Designing a nanobody against an S24 family peptidase

Target, S24 family peptidase from Muribaculaceae: CERFPVITTFPAYDFTIKIEGDSMAPDYLSGDELACRFVDDPANIKWGEPHILDTRDGVVFKIPYFGGDQIMCRSINPDGPSFLVDCADVLHVASIVGFTRQLQP
Starting nanobody, the binder: QVQLQESGGGLVQAGGSLRLSCKASGITVSSLNMTWYRQAPGKERELVALISRSGSTFTVDSVKGRFTISRDNVQNTVYLEMNNLKPEDTAVYYCNANIGNDEDNYWGQGTQVTVSS

The predicted pose of the binder on its target:
Amino acid sequence: CERFPVITTFPAYDFTIKIEGDSMAPDYLSGDELACRFVDDPANIKWGEPHILDTRDGVVFKIPYFGGDQIMCRSINPDGPSFLVDCADVLHVASIVGFTRQLQP
Amino acid sequence: QVQLQESGGGLVQAGGSLRLSCKASGITVSSLNMTWYRQAPGKERELVALISRSGSTFTVDSVKGRFTISRDNVQNTVYLEMNNLKPEDTAVYYCNANIGNDEDNYWGQGTQVTVSS
């Protein structure tokens, strides 16, 4: 059985997740498969860069900005939402190390 | 049907004050993140202030200390109190409601604020 050699060229990652929606367009499109690495230490969050946030209210893919005991989440798409998440409600954070995009379903 | 209706805009002289209102129907403002944006002619829409479901607030640096966002759960309305207005605050102000996902992301039609010098 042959394996398709695409995802093995990414840096080390912990999981993948498929994007739904266009709030991170044009940089990331609906259907993109993100390769993600957990950020174990909050000090290692790269503020202003895309991250996955696993929150009590659901998983979101946004650009986090530091807000003290809160995180300000912004969308790349100007029509996308912006919101605050209490740090106490964040279960996990992951950085994006790569993605793949299929051009047809 | 979800609707957001902004009001309270108008013409004001520099240094003046306005209070914008965003009245919601079909949704409850306390269960959503509520946000004010503005768009000046020829510019992209920019964030101004937001209030989270828990009541936490944020304002951008350019309006910090001058604008205050608040929420009235009885009236199902979100306000933007704008003080010490400057000509660069001239824009169409939009109300947004969301829960952080792309599908529950609602926009109002906007209200014009014009600040003359």

Every structure and every binding outcome described here comes from a structure prediction model, not from a laboratory measurement. Residues are numbered sequentially along each chain as shown.

Q: Step 1 makes two replacements in the binder, S52T in CDR2 and G100L in CDR3. Ser52 only grazes the target's Leu84, and Gly100 lies lightly against the target's Val60, Lys62, Pro81 and Phe83. Do larger side chains help here?

A: No: the pair is predicted to weaken binding sharply, and the starting design remains the baseline. The model does not settle on a placement for either new side chain, so there are no contacts to interpret. Branched leucine may be a poor fit where glycine took up almost no space, but the pair leaves the blame unassigned.

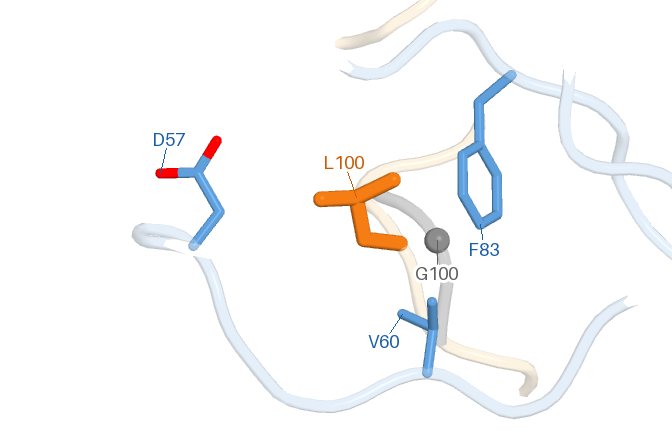
Close-up of G100L, with the old side chain gray, the new one orange and the target's Asp57, Val60 and Phe83 blue. Each close-up shows one of several predicted models, with close polar atoms joined by dashes; the text follows the consensus of the predictions, so the two can differ.

Q: Step 2 tries S54R in CDR2 with G100M in CDR3. Ser54 has no steady contact with the target, and Gly100 makes the same light contacts as before. What do a long positive side chain and a flexible nonpolar one do?

A: Together they are predicted to strengthen binding, and the design carrying both becomes the baseline. Arg54 forms salt bridges with the target's Asp57 and Asp89, although it also sits near the target's like-charged Arg56. Met100 packs against the target's Asp57, Val60 and Phe83. Opposite charges and added nonpolar contact probably both contribute, in shares this step cannot separate.

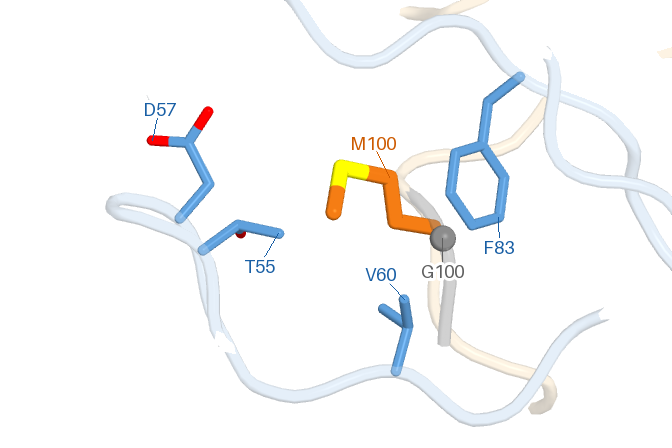
Close-up of G100M, with the target's Thr55, Asp57, Val60 and Phe83.

Q: Step 3 applies N33L in CDR1 and T57N in CDR2. Asn33 packs on the target's Phe83, while Thr57 lightly touches the target's Gln70 and Leu84. Is leucine a better partner for that phenylalanine?

A: The pair is predicted to weaken binding by a large margin, so the baseline stands. Neither new side chain gets a confident placement. One possibility is that position 33 misses asparagine's polarity, though T57N could equally be responsible.

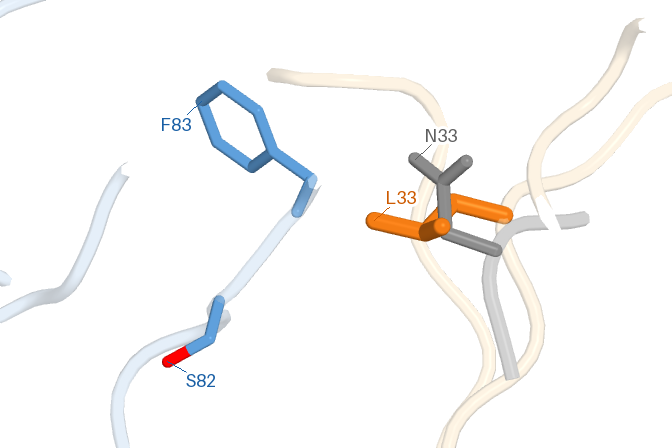
Close-up of N33L, with the target's Ser82 and Phe83.

Q: Step 4 brings two CDR2 replacements, L50M and S52I. Leu50 packs on the target's Phe83 and Leu84, and Ser52 just reaches Leu84. Does more nonpolar surface pay off?

A: Binding is predicted to weaken greatly, and the baseline is kept. Yet Met50 packs on the target's Met72, Ser82, Phe83 and Leu84, and Ile52 packs on Leu84. The binder's Ser56 does lose its hydrogen bond to the target's Gln70, which may matter, but the contacts do not fully account for so large a drop.

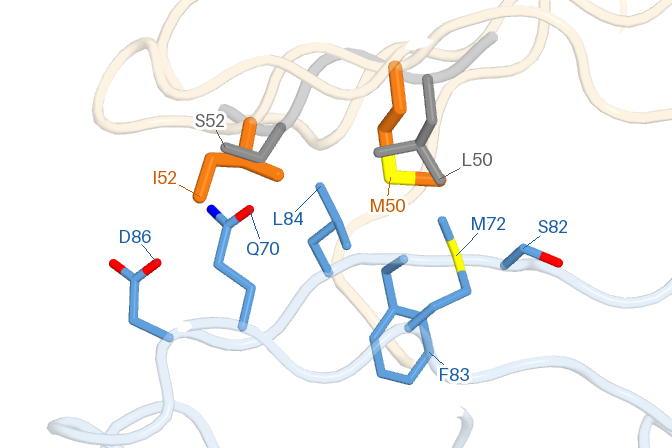
Close-up of L50M and S52I, with the target's Gln70, Met72, Ser82, Phe83, Leu84 and Asp86.

Q: Step 5 pairs R54L in CDR2 with N105G in CDR3. Arg54 holds salt bridges to the target's Asp57 and Asp89. The side chain of Asn105 hydrogen-bonds to the backbone of the target's Asp79 and packs on Pro81. Can the interface spare them?

A: It seems not, since the double change is predicted to weaken binding severely. The baseline is unchanged. The model places neither new residue with confidence. Leucine has no charge to offer the aspartates and glycine has no side chain to hydrogen-bond, so either loss could be to blame.

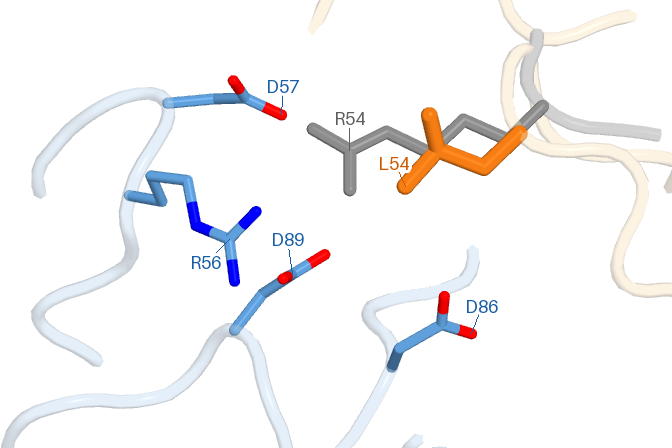
Close-up of R54L, with the target's Arg56, Asp57, Asp86 and Asp89.

Q: Step 6 is a single replacement, N101Y, in CDR3. Asn101 makes only a light contact with the target's Pro81. Would a large aromatic ring find more to hold?

A: It does find something, but the replacement is predicted to weaken binding, and the baseline stays. Tyr101 packs on the target's Asp57. Meanwhile the neighboring Asp102 loses its packing on the target's Gly21 and its hydrogen bonds to the backbone of Asp22 and Ser23. The bulk of tyrosine probably disturbs that better-connected neighbor.

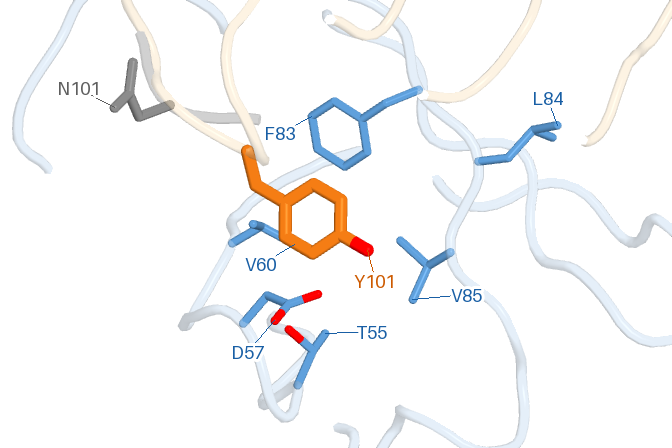
Close-up of N101Y, the old binder laid onto the new pose, with the target's Thr55, Asp57, Val60, Phe83, Leu84 and Val85.

Q: Step 7 tests that neighbor directly with D102S. Asp102, in CDR3, packs on the target's Gly21 and Ser23, hydrogen-bonds to the backbone of Asp22 and Ser23 and to the Ser23 side chain, and forms a salt bridge with Lys62. Can a smaller polar residue stand in?

A: The swap is predicted to weaken binding, so Asp102 remains in the baseline. Ser102 keeps no steady contact with the target. Elsewhere, the binder's Arg54 gains a salt bridge with the target's Asp86, evidently not enough to compensate. Serine is shorter and uncharged, so it cannot replace the salt bridge to Lys62.

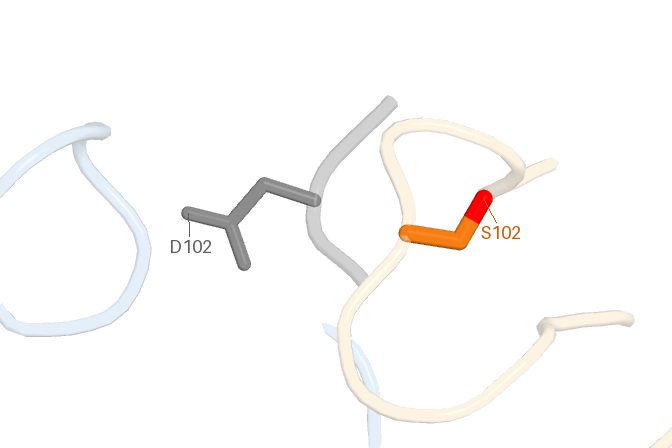
Close-up of D102S, the old binder laid onto the new pose, with no target residue close enough to be drawn.

Q: Step 8 returns to CDR1 with N33H alone. Asn33 packs on the target's Phe83. What does a ring that is also polar do there?

A: The change is predicted to strengthen binding, and His33 joins the baseline. It still packs on Phe83, and the binder's nearby Thr35 gains a side-chain hydrogen bond to the backbone of the target's Ser82. Histidine offers an aromatic face to phenylalanine while staying polar, a likely reason for the gain.

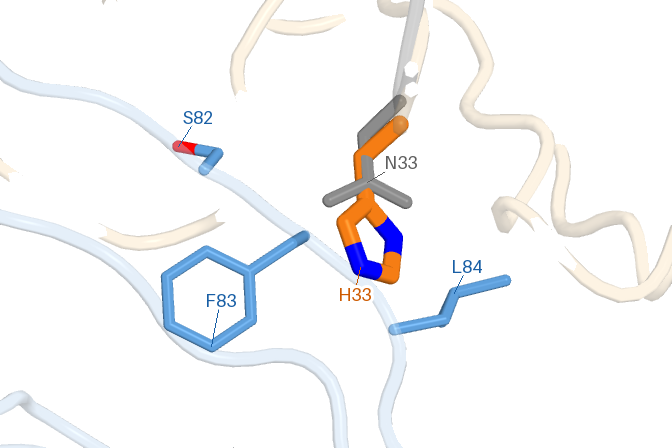
Close-up of N33H, with the target's Ser82, Phe83 and Leu84.

Q: Step 9 combines two CDR3 replacements, D102M and N105D. Asp102 has the hydrogen bonds and the Lys62 salt bridge described above, and Asn105 still bonds to the backbone of the target's Asp79 and packs on Pro81. What happens when the negative charge leaves one position and appears at the other?

A: Binding is predicted to weaken drastically; the baseline holds. Neither residue is placed confidently. Methionine cannot pair with Lys62, and Asp105 would bring a negative charge near the target's Asp79, so both changes are plausible causes.

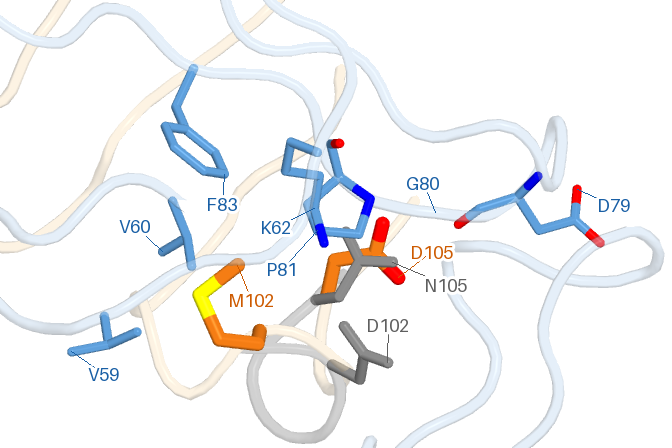
Close-up of D102M and N105D, the variant laid onto the earlier design's pose, with the target's Val59, Val60, Lys62, Asp79, Gly80, Pro81 and Phe83.

Q: Step 10 introduces S52R and T57S, both in CDR2. Ser52 barely meets the target's Leu84, and Thr57 lightly touches Gln70 and Leu84. Will another arginine exploit the target's acidic residues?

A: On contacts alone it does, yet the pair is predicted to weaken binding by a wide margin, and the baseline stays put. Arg52 packs on Leu84 and forms salt bridges with the target's Asp86 and Asp89, the binder's Arg53 gains one with Asp57, and Ser57 touches what Thr57 did. These contacts do not explain the result.

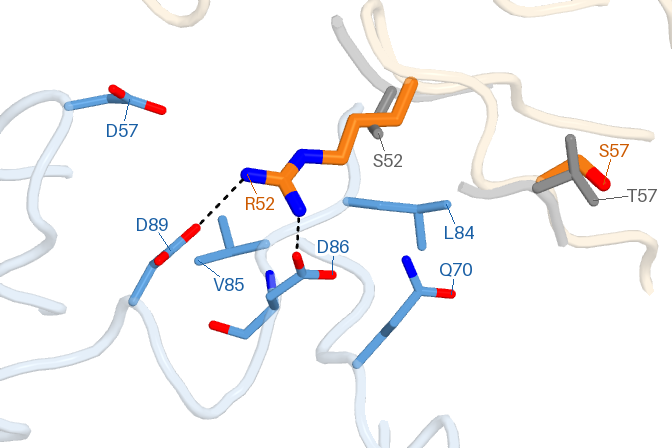
Close-up of S52R and T57S, with the target's Asp57, Gln70, Leu84, Val85, Asp86 and Asp89.

Q: Step 11 joins L50D in CDR2 to N101G in CDR3. Leu50 packs on the target's Met72, Ser82, Phe83 and Leu84, and Asn101 skims Pro81. Can position 50 take a charge?

A: The pair is predicted to weaken binding heavily, leaving the baseline as it was. Neither new residue has a confident placement. A charged aspartate suits a largely nonpolar patch badly, which is the likelier cause, though N101G was not tested separately.

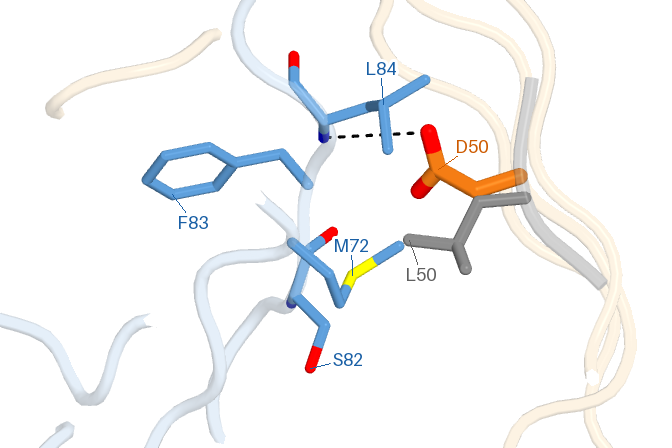
Close-up of L50D, with the target's Met72, Ser82, Phe83 and Leu84.

Q: Step 12 changes two CDR2 residues, R54A and S56Y. Arg54 bridges to the target's Asp57 and Asp89. Ser56 hydrogen-bonds to the target's Gln70 and Asp86 and packs on Gln70. Can a tyrosine make up for a missing arginine?

A: Not here: binding is predicted to weaken, and the baseline survives. Ala54 has no steady target contact, whereas Tyr56 packs on Gln70 and keeps the bond to Asp86. The binder's Arg53 picks up a salt bridge with Asp57, but Thr35 and Arg45 lose hydrogen bonds to the backbone of the target's Ser82 and Pro78. Losing the charge at 54 may be part of the cost.

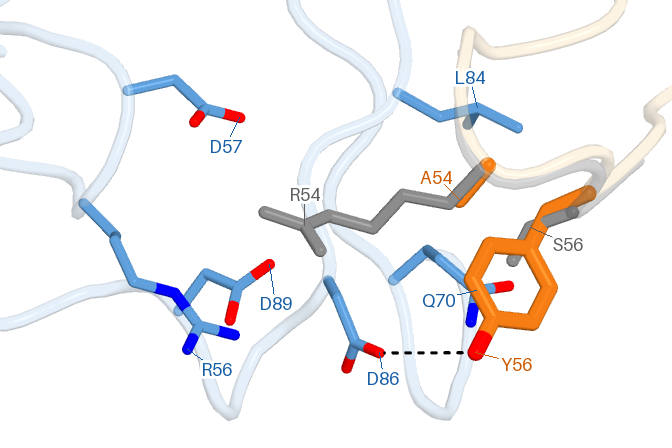
Close-up of S56Y and R54A, with the target's Arg56, Asp57, Gln70, Leu84, Asp86 and Asp89.

Q: Step 13 puts H33F in CDR1 alongside S56K in CDR2. His33 packs on the target's Phe83, and Ser56 bonds to Gln70 and Asp86. Do a greasier ring and a new positive charge improve matters?

A: The combination is predicted to weaken binding, so neither is adopted into the baseline. Phe33 packs on Phe83 and Leu84, and Lys56 packs on Gln70 and forms a salt bridge with the target's Asp69. The binder's Arg54 trades its bridge to Asp57 for one to Asp86. Phenylalanine gives up histidine's polarity, a possible reason, but the pair does not isolate it.

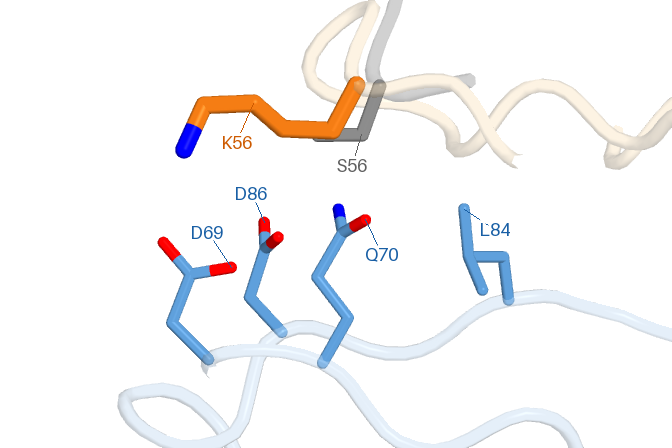
Close-up of S56K, with the target's Asp69, Gln70, Leu84 and Asp86.

Q: Step 14 tries S56R with F58L, again in CDR2. Ser56 has the same bonds to the target's Gln70 and Asp86, and Phe58 packs on Met72 and Leu84. What do an arginine and a smaller nonpolar residue do together?

A: They are predicted to strengthen binding, and both enter the baseline. The binder's Arg56 forms salt bridges with the target's Asp69 and Asp86 and packs on Gln70. Leu58 keeps Leu84 but gives up Met72, and the backbone of Thr57 gains a hydrogen bond to Gln70. Arginine's charge near two aspartates is the likely benefit, though F58L may share in it.

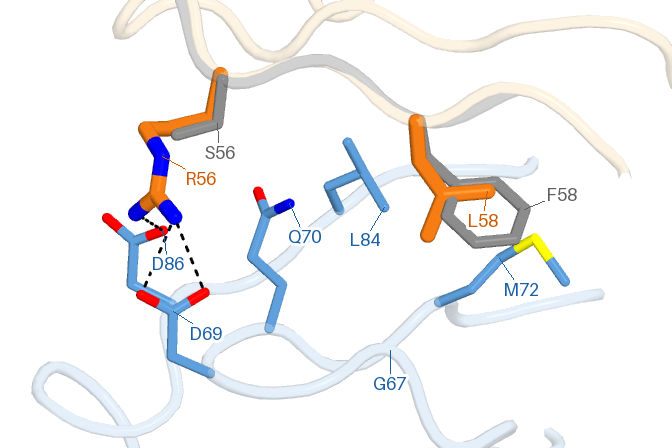
Close-up of S56R and F58L, with the target's Gly67, Asp69, Gln70, Met72, Leu84 and Asp86.

Q: Step 15 makes R56G in CDR2 and N98S in CDR3. Arg56 carries the two salt bridges just described; Asn98 packs on the target's Pro81 and hydrogen-bonds to the backbone of Ser82. How much rests on them?

A: A great deal, it appears, because the pair is predicted to weaken binding sharply. The baseline is retained. Gly56 and Ser98 make only light contacts, and Thr57 loses its backbone bond to Gln70. New hydrogen bonds from His33 and Tyr37 to the target's backbone, and packing by Ser52 on Leu84, do not offset this. Glycine's lack of charge is a probable factor.

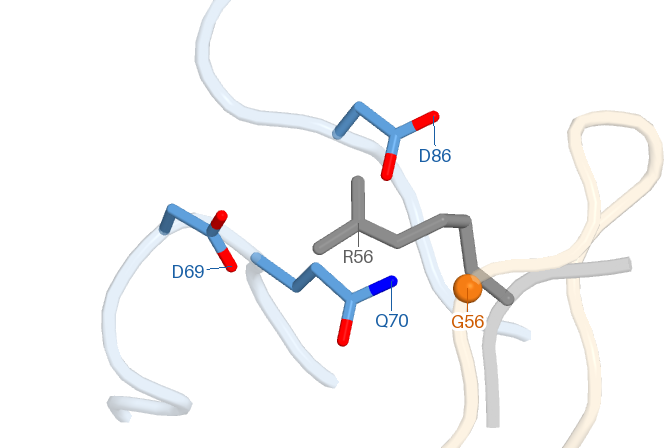
Close-up of R56G, with the target's Asp69, Gln70 and Asp86.

Q: Step 16 is T35Y, alone, in CDR1. The side chain of Thr35 hydrogen-bonds to the backbone of the target's Ser82. Is there room for a ring?

A: Probably not: the replacement is predicted to weaken binding by a large amount, and the baseline stays. Tyr35 gets no confident placement. Its much greater size is the simplest explanation.

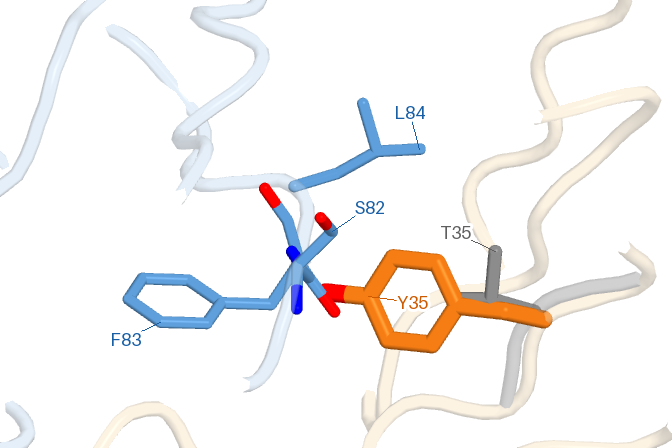
Close-up of T35Y, the variant laid onto the earlier design's pose, with the target's Ser82, Phe83 and Leu84.

The best design overall is therefore the baseline from step 14, which carries N33H, S54R, S56R, F58L and G100M and is predicted to bind far more strongly than the start.

Final nanobody: QVQLQESGGGLVQAGGSLRLSCKASGITVSSLHMTWYRQAPGKERELVALISRRGRTLTVDSVKGRFTISRDNVQNTVYLEMNNLKPEDTAVYYCNANIMNDEDNYWGQGTQVTVSS

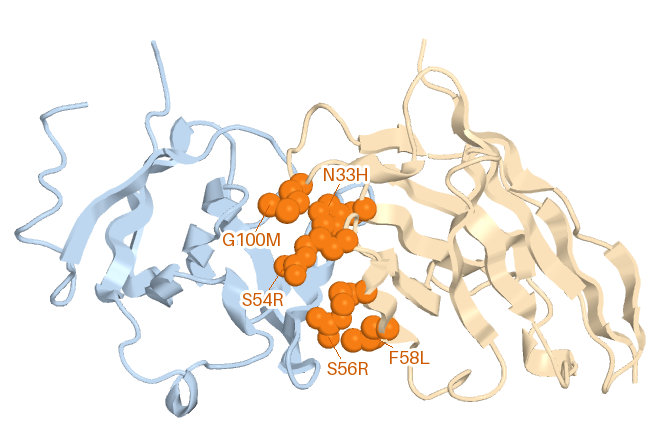
The whole final complex, target pale blue and binder pale orange, with the side chains that differ from the start as orange spheres.

What does this target want from a binder? The predictions favor positive charge in CDR2, where Arg54 and Arg56 face the target's Asp69, Asp86 and Asp89. Every design that removed either arginine fared worse, always alongside a second change. More charge is not automatically better, as S52R with T57S shows; position 52 is best left as small serine, since threonine, isoleucine and arginine all appeared in weaker pairs.

The target's Met72, Phe83 and Leu84 call for nonpolar partners: Leu50, Leu58 and, toward Val60 and Phe83, Met100. Methionine and aspartate at 50 both came in weaker pairs, as did leucine at 100. Position 33 favors histidine, an aromatic that is also polar, over asparagine; leucine and phenylalanine were tried only in weaker pairs. Position 35 favors compact threonine over tyrosine.

In CDR3, Asp102 should keep its negative charge for Lys62 and its hydrogen bonds around Ser23; serine alone there was predicted to be weaker. Bulky tyrosine at neighboring 101 is best avoided. Asn98 and Asn105, which bond to the target's backbone near Pro81, look worth keeping, though their replacements were tested only in pairs.